# Side-chain mutations in a minibinder against 4a-hydroxytetrahydrobiopterin dehydratase

Target, 4a-hydroxytetrahydrobiopterin dehydratase from Ignavibacteriota: MSLLDKSELDKYSTEIKGWDFFDKKIFKEFVFKNFSDALSFTLQVGIESEKKDHHPDICLHSWNKVNITLSTHSQGGITKKDIELAKIIDEL

Starting minibinder: GEEEEERARELKRIVKNAVRRARRIARNAKDEDAVNEIFNIVKEALSALEEVAKDEEEMEKYALILYNEVRDILRALARRQREEEEEEQ

Structure prediction before any mutation:
Amino acid sequence: MSLLDKSELDKYSTEIKGWDFFDKKIFKEFVFKNFSDALSFTLQVGIESEKKDHHPDICLHSWNKVNITLSTHSQGGITKKDIELAKIIDEL
Amino acid sequence: GEEEEERARELKRIVKNAVRRARRIARNAKDEDAVNEIFNIVKEALSALEEVAKDEEEMEKYALILYNEVRDILRALARRQREEEEEEQ
């Protein structure tokens, strides 16, 4: 699995809506009605990450907000693994 | 005081019971339905914690204990299921 080039990054940025592509990573902030929903979402993301053996940075903050940051550290940037997990996270 | 100690015991009981149930489900897991069952247990426990906790700080304390314990349970389950799939290959 290799780093996505500029053409691929442009393509995926239009496919996965709401994700910011910046500084060799992608991130999105999710907002929930309450703390319980945010925490439950955080748990769900963690489990999908474990299933794929690919682990985002997950930050629950401001009680009801969860920021998800994805990158492939071993490659130093964004790979298909990041895009695939982002798509899974969007469906939770 | 007595009320604070009693509330703390109830909060701990809610977490302990939820974690115990989650462990039993994970131990007996046959398919992916176990994950959904555990998520439902977590949601039920979070609701119970909200009813008993006096403020946001107390709610966060016990909810995070619940989260950490259940996360470990689910991570172990996910690893076991991956290993079983690899053995079938």

The site is a largely helical surface of the target, where hydrophobic F35, L39, L43 and I47 lie among polar S36, S40, T42, Q44, E50 and K51, with W63 in a nearby loop. The binder meets it with helices 2 and 3. All structures and effects described here are predicted, and none is measured. Each mutant is built from, and compared with, the best binder so far, called the template.

## E56K

Binder E56, in helix 3, rests against target W63. The mutant carrying E56K is predicted to underperform the template in binding. Lysine keeps the W63 contact, but the salt bridge from binder R75 to target E50 disappears. That distant loss may contribute, though its link to the mutation is unclear.

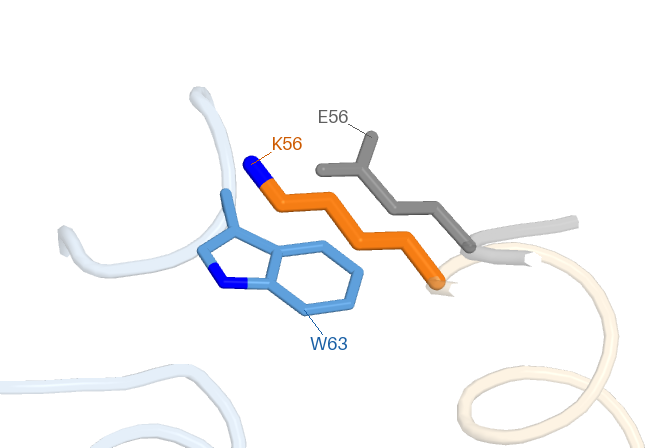
E56K beside target W63, with the old side chain gray, the new one orange and target residues blue. Here and below, any dashes link polar atoms that lie close in one sampled model; the description keeps to bonds found in a majority of the models.

## V42I and L74M

Binder V42 (helix 2) and L74 (helix 3) both contact target L43, and L74 also reaches I47. With V42I and L74M together, the predicted result is impaired binding. No reliable pose emerges. This hydrophobic patch may be sensitive to side-chain shape, but neither mutation can be singled out.

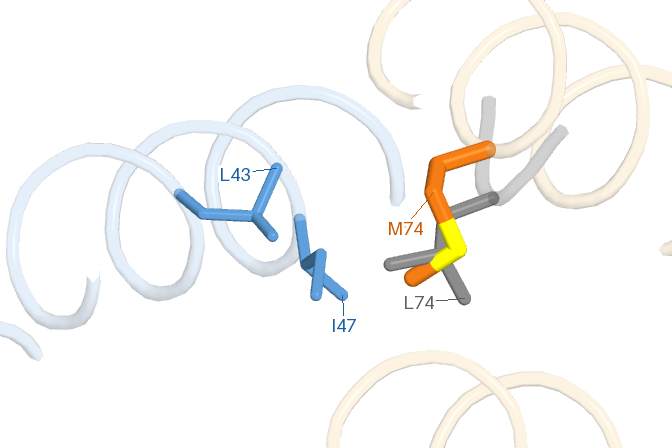
L74M with target L43 and I47.

## F39Y

Binder F39, in helix 2, lies against target L43 and Q44. For F39Y, predicted binding is sharply up, and this mutant becomes the template. Tyrosine keeps the same partners, so the contacts do not explain the gain. Plausibly, the ring preserves packing on leucine while the hydroxyl suits the polar surroundings of glutamine.

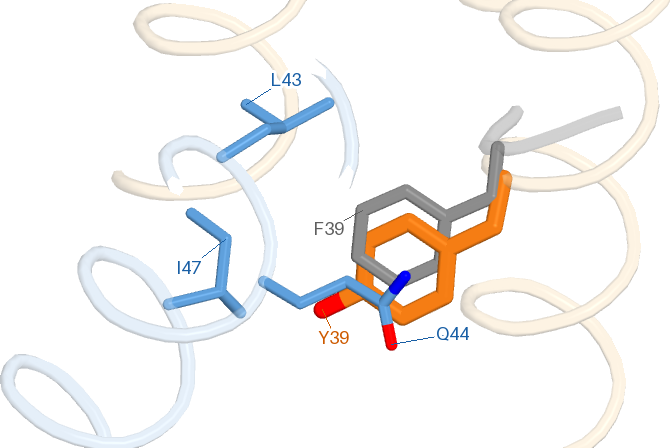
F39Y with target L43, Q44 and I47.

## A63P

Binder A63, within helix 3, sits against target F35. The A63P mutant is predicted to perform far worse than the template. Proline only grazes target F35 and L39. Binder L64 now meets both, and Y39 reaches target I47, but binder M59 leaves target F35 and binder E50 loses its hydrogen bond to target S36. Proline lacks a backbone NH and probably distorts the helix.

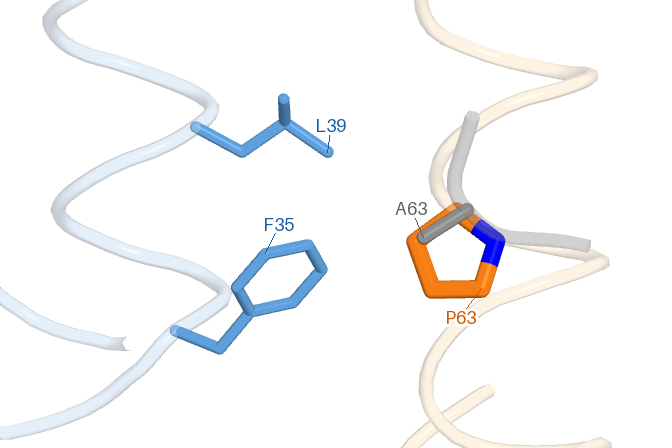
A63P with target F35 and L39.

## Y67M

Binder Y67, in helix 3, spans target L39, T42 and L43. Carrying Y67M, the binder is predicted to fall far short of the template. Its placement on the target becomes uncertain. Flexible methionine probably cannot replace the broad, rigid face of the ring.

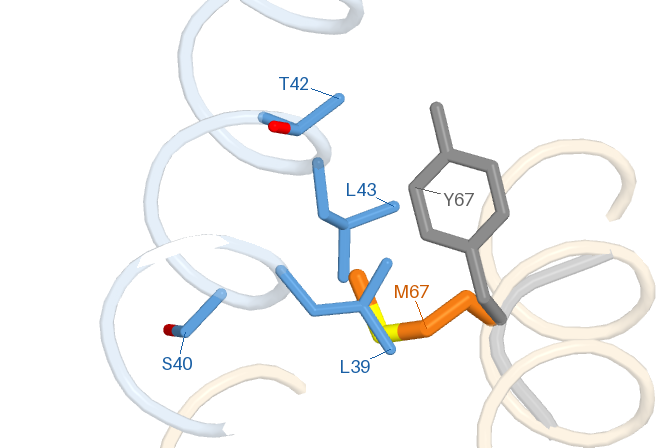
Y67M overlaid on the template's pose, with target L39, S40, T42 and L43.

## Y67L

Y67L puts a branched aliphatic side chain in place of the same ring over target L39, T42 and L43. What follows in the prediction is severely impaired binding. Again no pose is dependable, suggesting that hydrophobicity alone is insufficient without tyrosine's shape or hydroxyl.

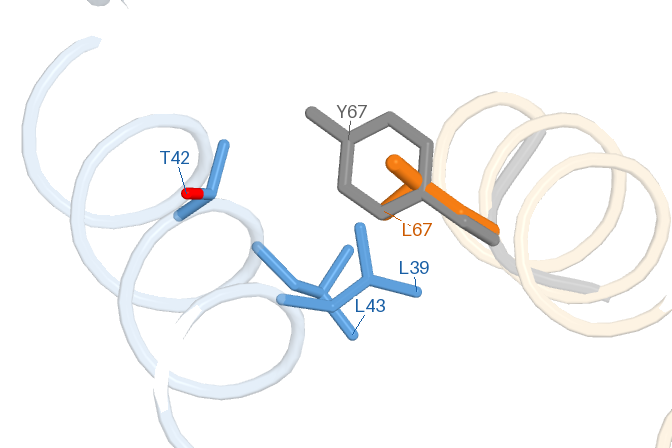
Y67L overlaid on the template's pose, with target L39, T42 and L43.

## R71A and L74R

In helix 3, binder R71 contacts target L43, while L74 covers target L43 and I47. For R71A with L74R, computed binding is steeply down. The complex has no well-defined arrangement. Removing one long side chain and placing a charge on the hydrophobic patch could each be costly, and the pair does not separate them.

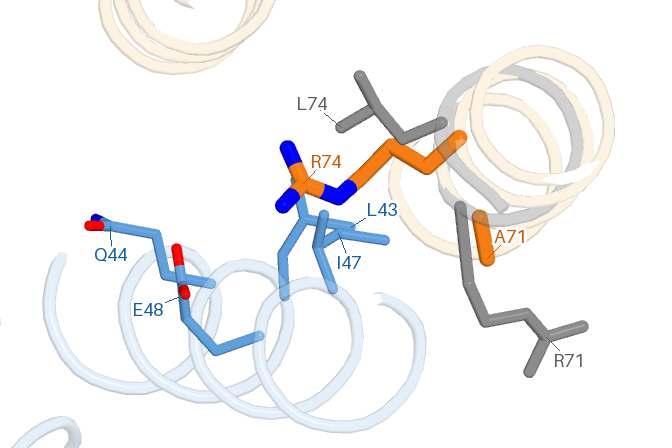
R71A and L74R overlaid on the template's pose, with target L43, Q44, I47 and E48.

## E60I

Binder E60, in helix 3, leans on target F35. The E60I mutant is expected to bind much worse than the template. No trustworthy pose is available to explain this. Although isoleucine might seem suited to phenylalanine, its beta branch may fit poorly where glutamate offers a flexible stem and a water-compatible tip.

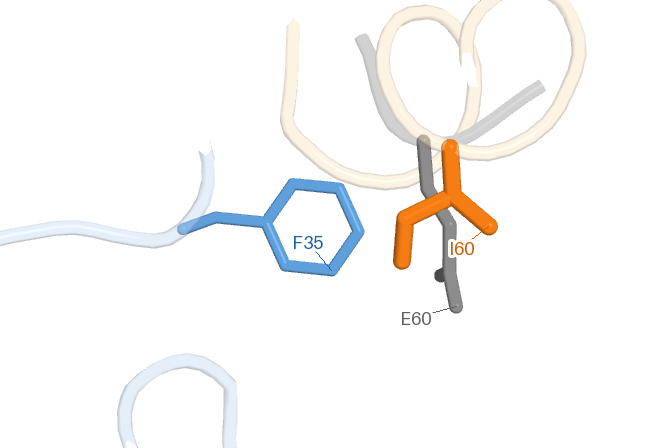
E60I with target F35.

## V70A

Binder V70, in helix 3, only brushes target L43. With V70A, the binder roughly matches the template in predicted binding, and valine is retained. Alanine is equally marginal at the interface. Binder Y39 gains target I47, while binder A63 loses target F35. Valine's extra bulk apparently contributes little.

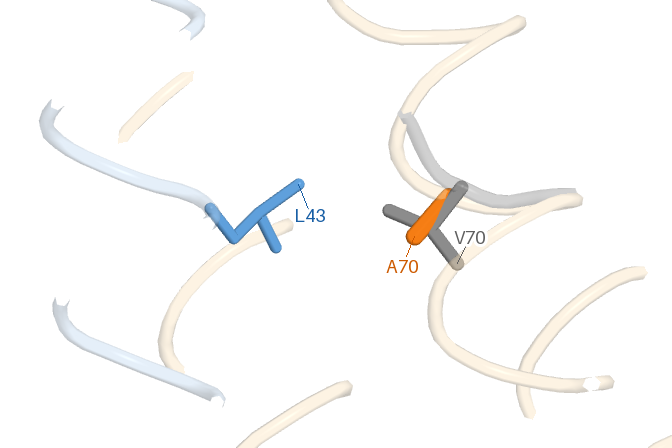
V70A with target L43.

## R75Y

Binder R75, in helix 3, lies along target E50. The predicted consequence of R75Y is impaired binding. Yet tyrosine touches target G46, I47 and E50. Binder V35 also reaches target I47, and binder Y39 contacts target S40 and hydrogen-bonds to Q44, while binder M59 leaves target F35. Losing a positive charge beside the glutamate may outweigh the added contacts.

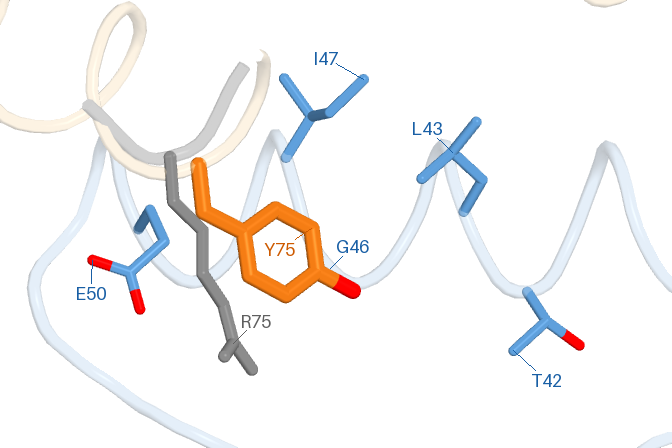
R75Y with target T42, L43, G46, I47 and E50.

## L46S

Binder L46, in helix 2, rests on target S36. For L46S, predicted binding is strongly down. Serine still touches S36, but binder E50 loses its hydrogen bond to that residue, and binder R79 stops packing against target E50. Leucine's bulk probably helps seat the helix.

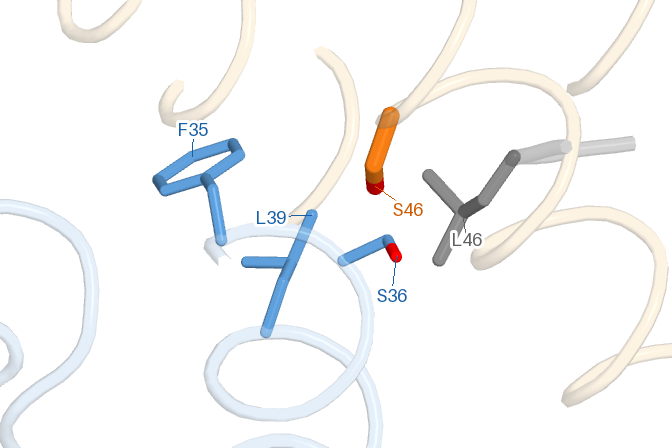
L46S with target F35, S36 and L39.

## L46H and A78H

Binder L46 contacts target S36, whereas A78, in helix 3, just skims target E50 and K51. The mutant with L46H and A78H is predicted to perform much worse than the template. It finds no convincing pose. Either polar ring could fit poorly, and their effects cannot be separated.

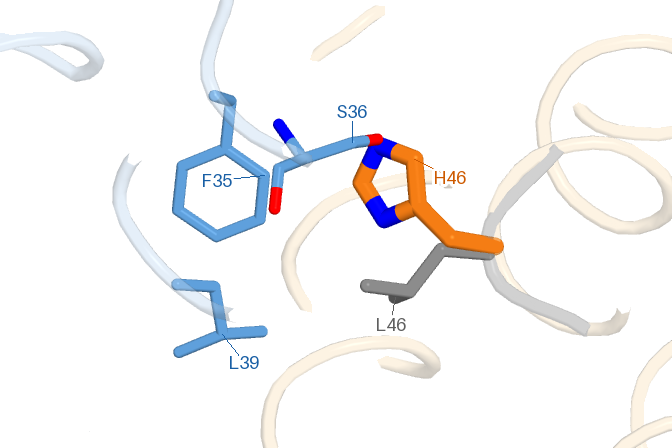
L46H overlaid on the template's pose, with target F35, S36 and L39.

## L46F

L46F enlarges the binder leucine that lies on target S36. This mutant is predicted to underperform the template. Phenylalanine reaches target S36, L39 and S40, and binder E50 meets target N34. However, binder Y39 and V42 both leave target L43, and binder A63 leaves target F35. The ring may prop the surfaces apart. Together with the serine result, this suggests a preference for a medium-sized hydrophobic residue.

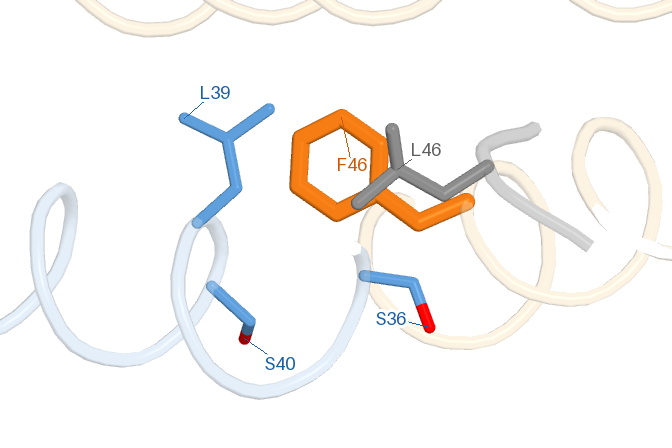
L46F with target S36, L39 and S40.

## E56R and A63G

In the current template, binder E56 has no persistent target partner, and A63 contacts target F35. E56R with A63G gives a predicted enhancement of binding, and both mutations enter the template. Arginine lies against target W63, while glycine lightly touches target L39. Arginine's flat guanidinium group may suit tryptophan better than the lysine tested earlier, and glycine may allow a closer approach without proline's kink. Neither is tested alone, so the credit belongs to the pair.

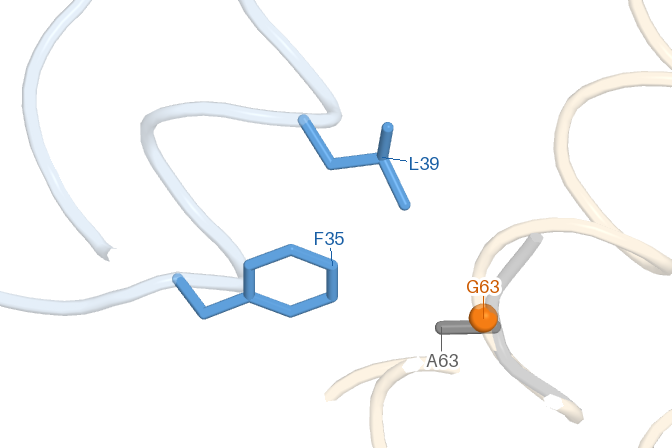
A63G with target F35 and L39.

## E58I

Binder E58, in helix 3, makes no lasting contact with the target. For E58I, computed binding is far down. Isoleucine also stays clear of the target, and binder E60 gains a contact with target W63. These contacts do not account for the loss, which may arise within the binder itself.

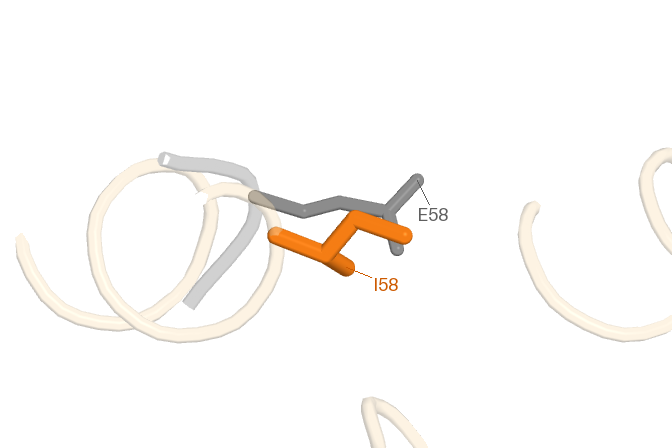
E58I, with no target residue close enough to be drawn.

## V35Y

Binder V35, in helix 2, has no consistent partner on the target. The V35Y mutant is predicted to perform better than the template and replaces it. Tyrosine reaches target I47 and K51. Its longer side chain probably extends the interface by covering isoleucine and the aliphatic stem of lysine.

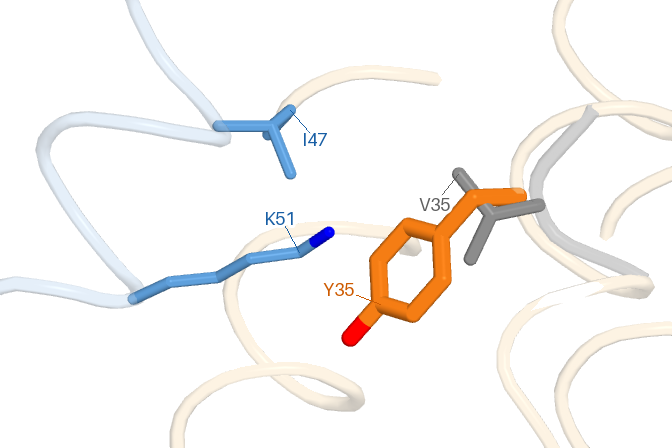
V35Y with target I47 and K51.

## Y67L

In the updated template, binder Y67 still spans target L39, T42 and L43. Carrying Y67L, this binder is predicted to underperform the template by a wide margin. Leucine keeps target L39 and L43 but misses T42. Binder Y39, L46 and R82 gain target I47, L39 and D53, respectively, while binder K43, L46 and E50 lose their contacts with target S36 or S40. The smaller side chain seems to let the binder shift, consistent with both earlier replacements of this tyrosine.

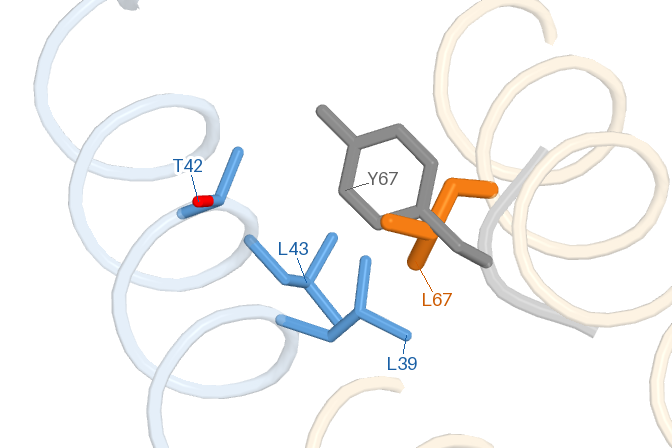
Y67L with target L39, T42 and L43.

## Y39S

Binder Y39 lies against target L43 and Q44. The predicted effect of Y39S is a large impairment of binding. Serine scarcely reaches Q44. Binder L46 and V70 gain target L39 and L43, respectively, but binder R71 leaves target L43, and binder R79 loses its packing and salt bridge with target E50. A hydroxyl apparently helps here only when a ring carries it and supplies the packing.

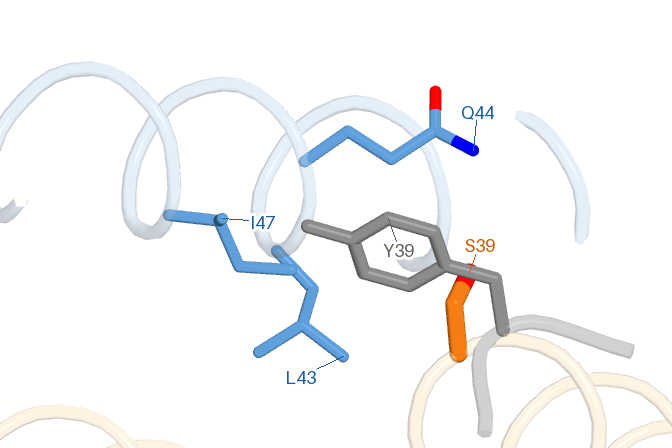
Y39S with target L43, Q44 and I47.

## What the predictions favor

The best design carries V35Y, F39Y, E56R and A63G. It is predicted to bind far better than the starting design, with a confidently modelled interface.

Final sequence: GEEEEERARELKRIVKNAVRRARRIARNAKDEDAYNEIYNIVKEALSALEEVAKDREEMEKYGLILYNEVRDILRALARRQREEEEEEQ

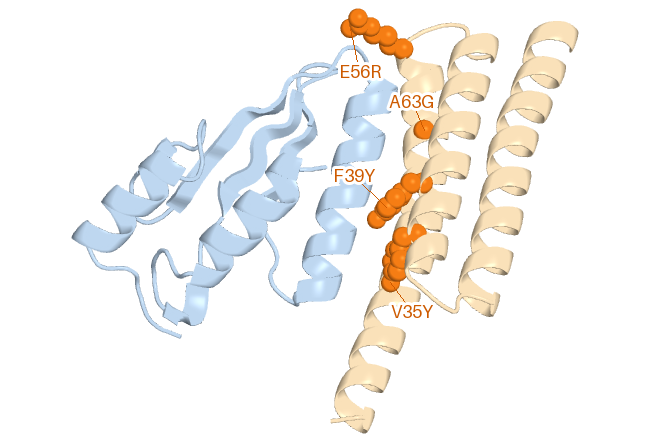
The final complex, with the target pale blue, the binder pale orange and side chains that differ from the start as orange spheres.

The predictions favor tyrosines along the target's hydrophobic strip: binder Y67 over target L39, T42 and L43, Y39 over target L43 and Q44, and Y35 over target I47 and K51. Binder V42, L74 and R71 complete the cover of target L43, though they are changed only in paired mutations. Binder position 46 favors leucine over serine or phenylalanine beside target S36, while position 70 tolerates alanine.

Near target F35 and W63, the preferred arrangement keeps binder M59 and E60 and combines R56 with G63. Polar contacts flank the center. Binder E50 hydrogen-bonds to target S36, and binder E32 forms a salt bridge with target K51. Target E50 draws three binder arginines: R75 lies against it, R79 forms a salt bridge, and R82 hydrogen-bonds to its backbone.

The predictions argue against removing the rings at binder positions 39 and 67, placing proline at 63, using isoleucine at 58 or 60, introducing lysine alone at 56, or trading R75 for tyrosine. Added contacts can accompany weaker predicted binding, so a larger side chain is best judged by its effect on the whole interface.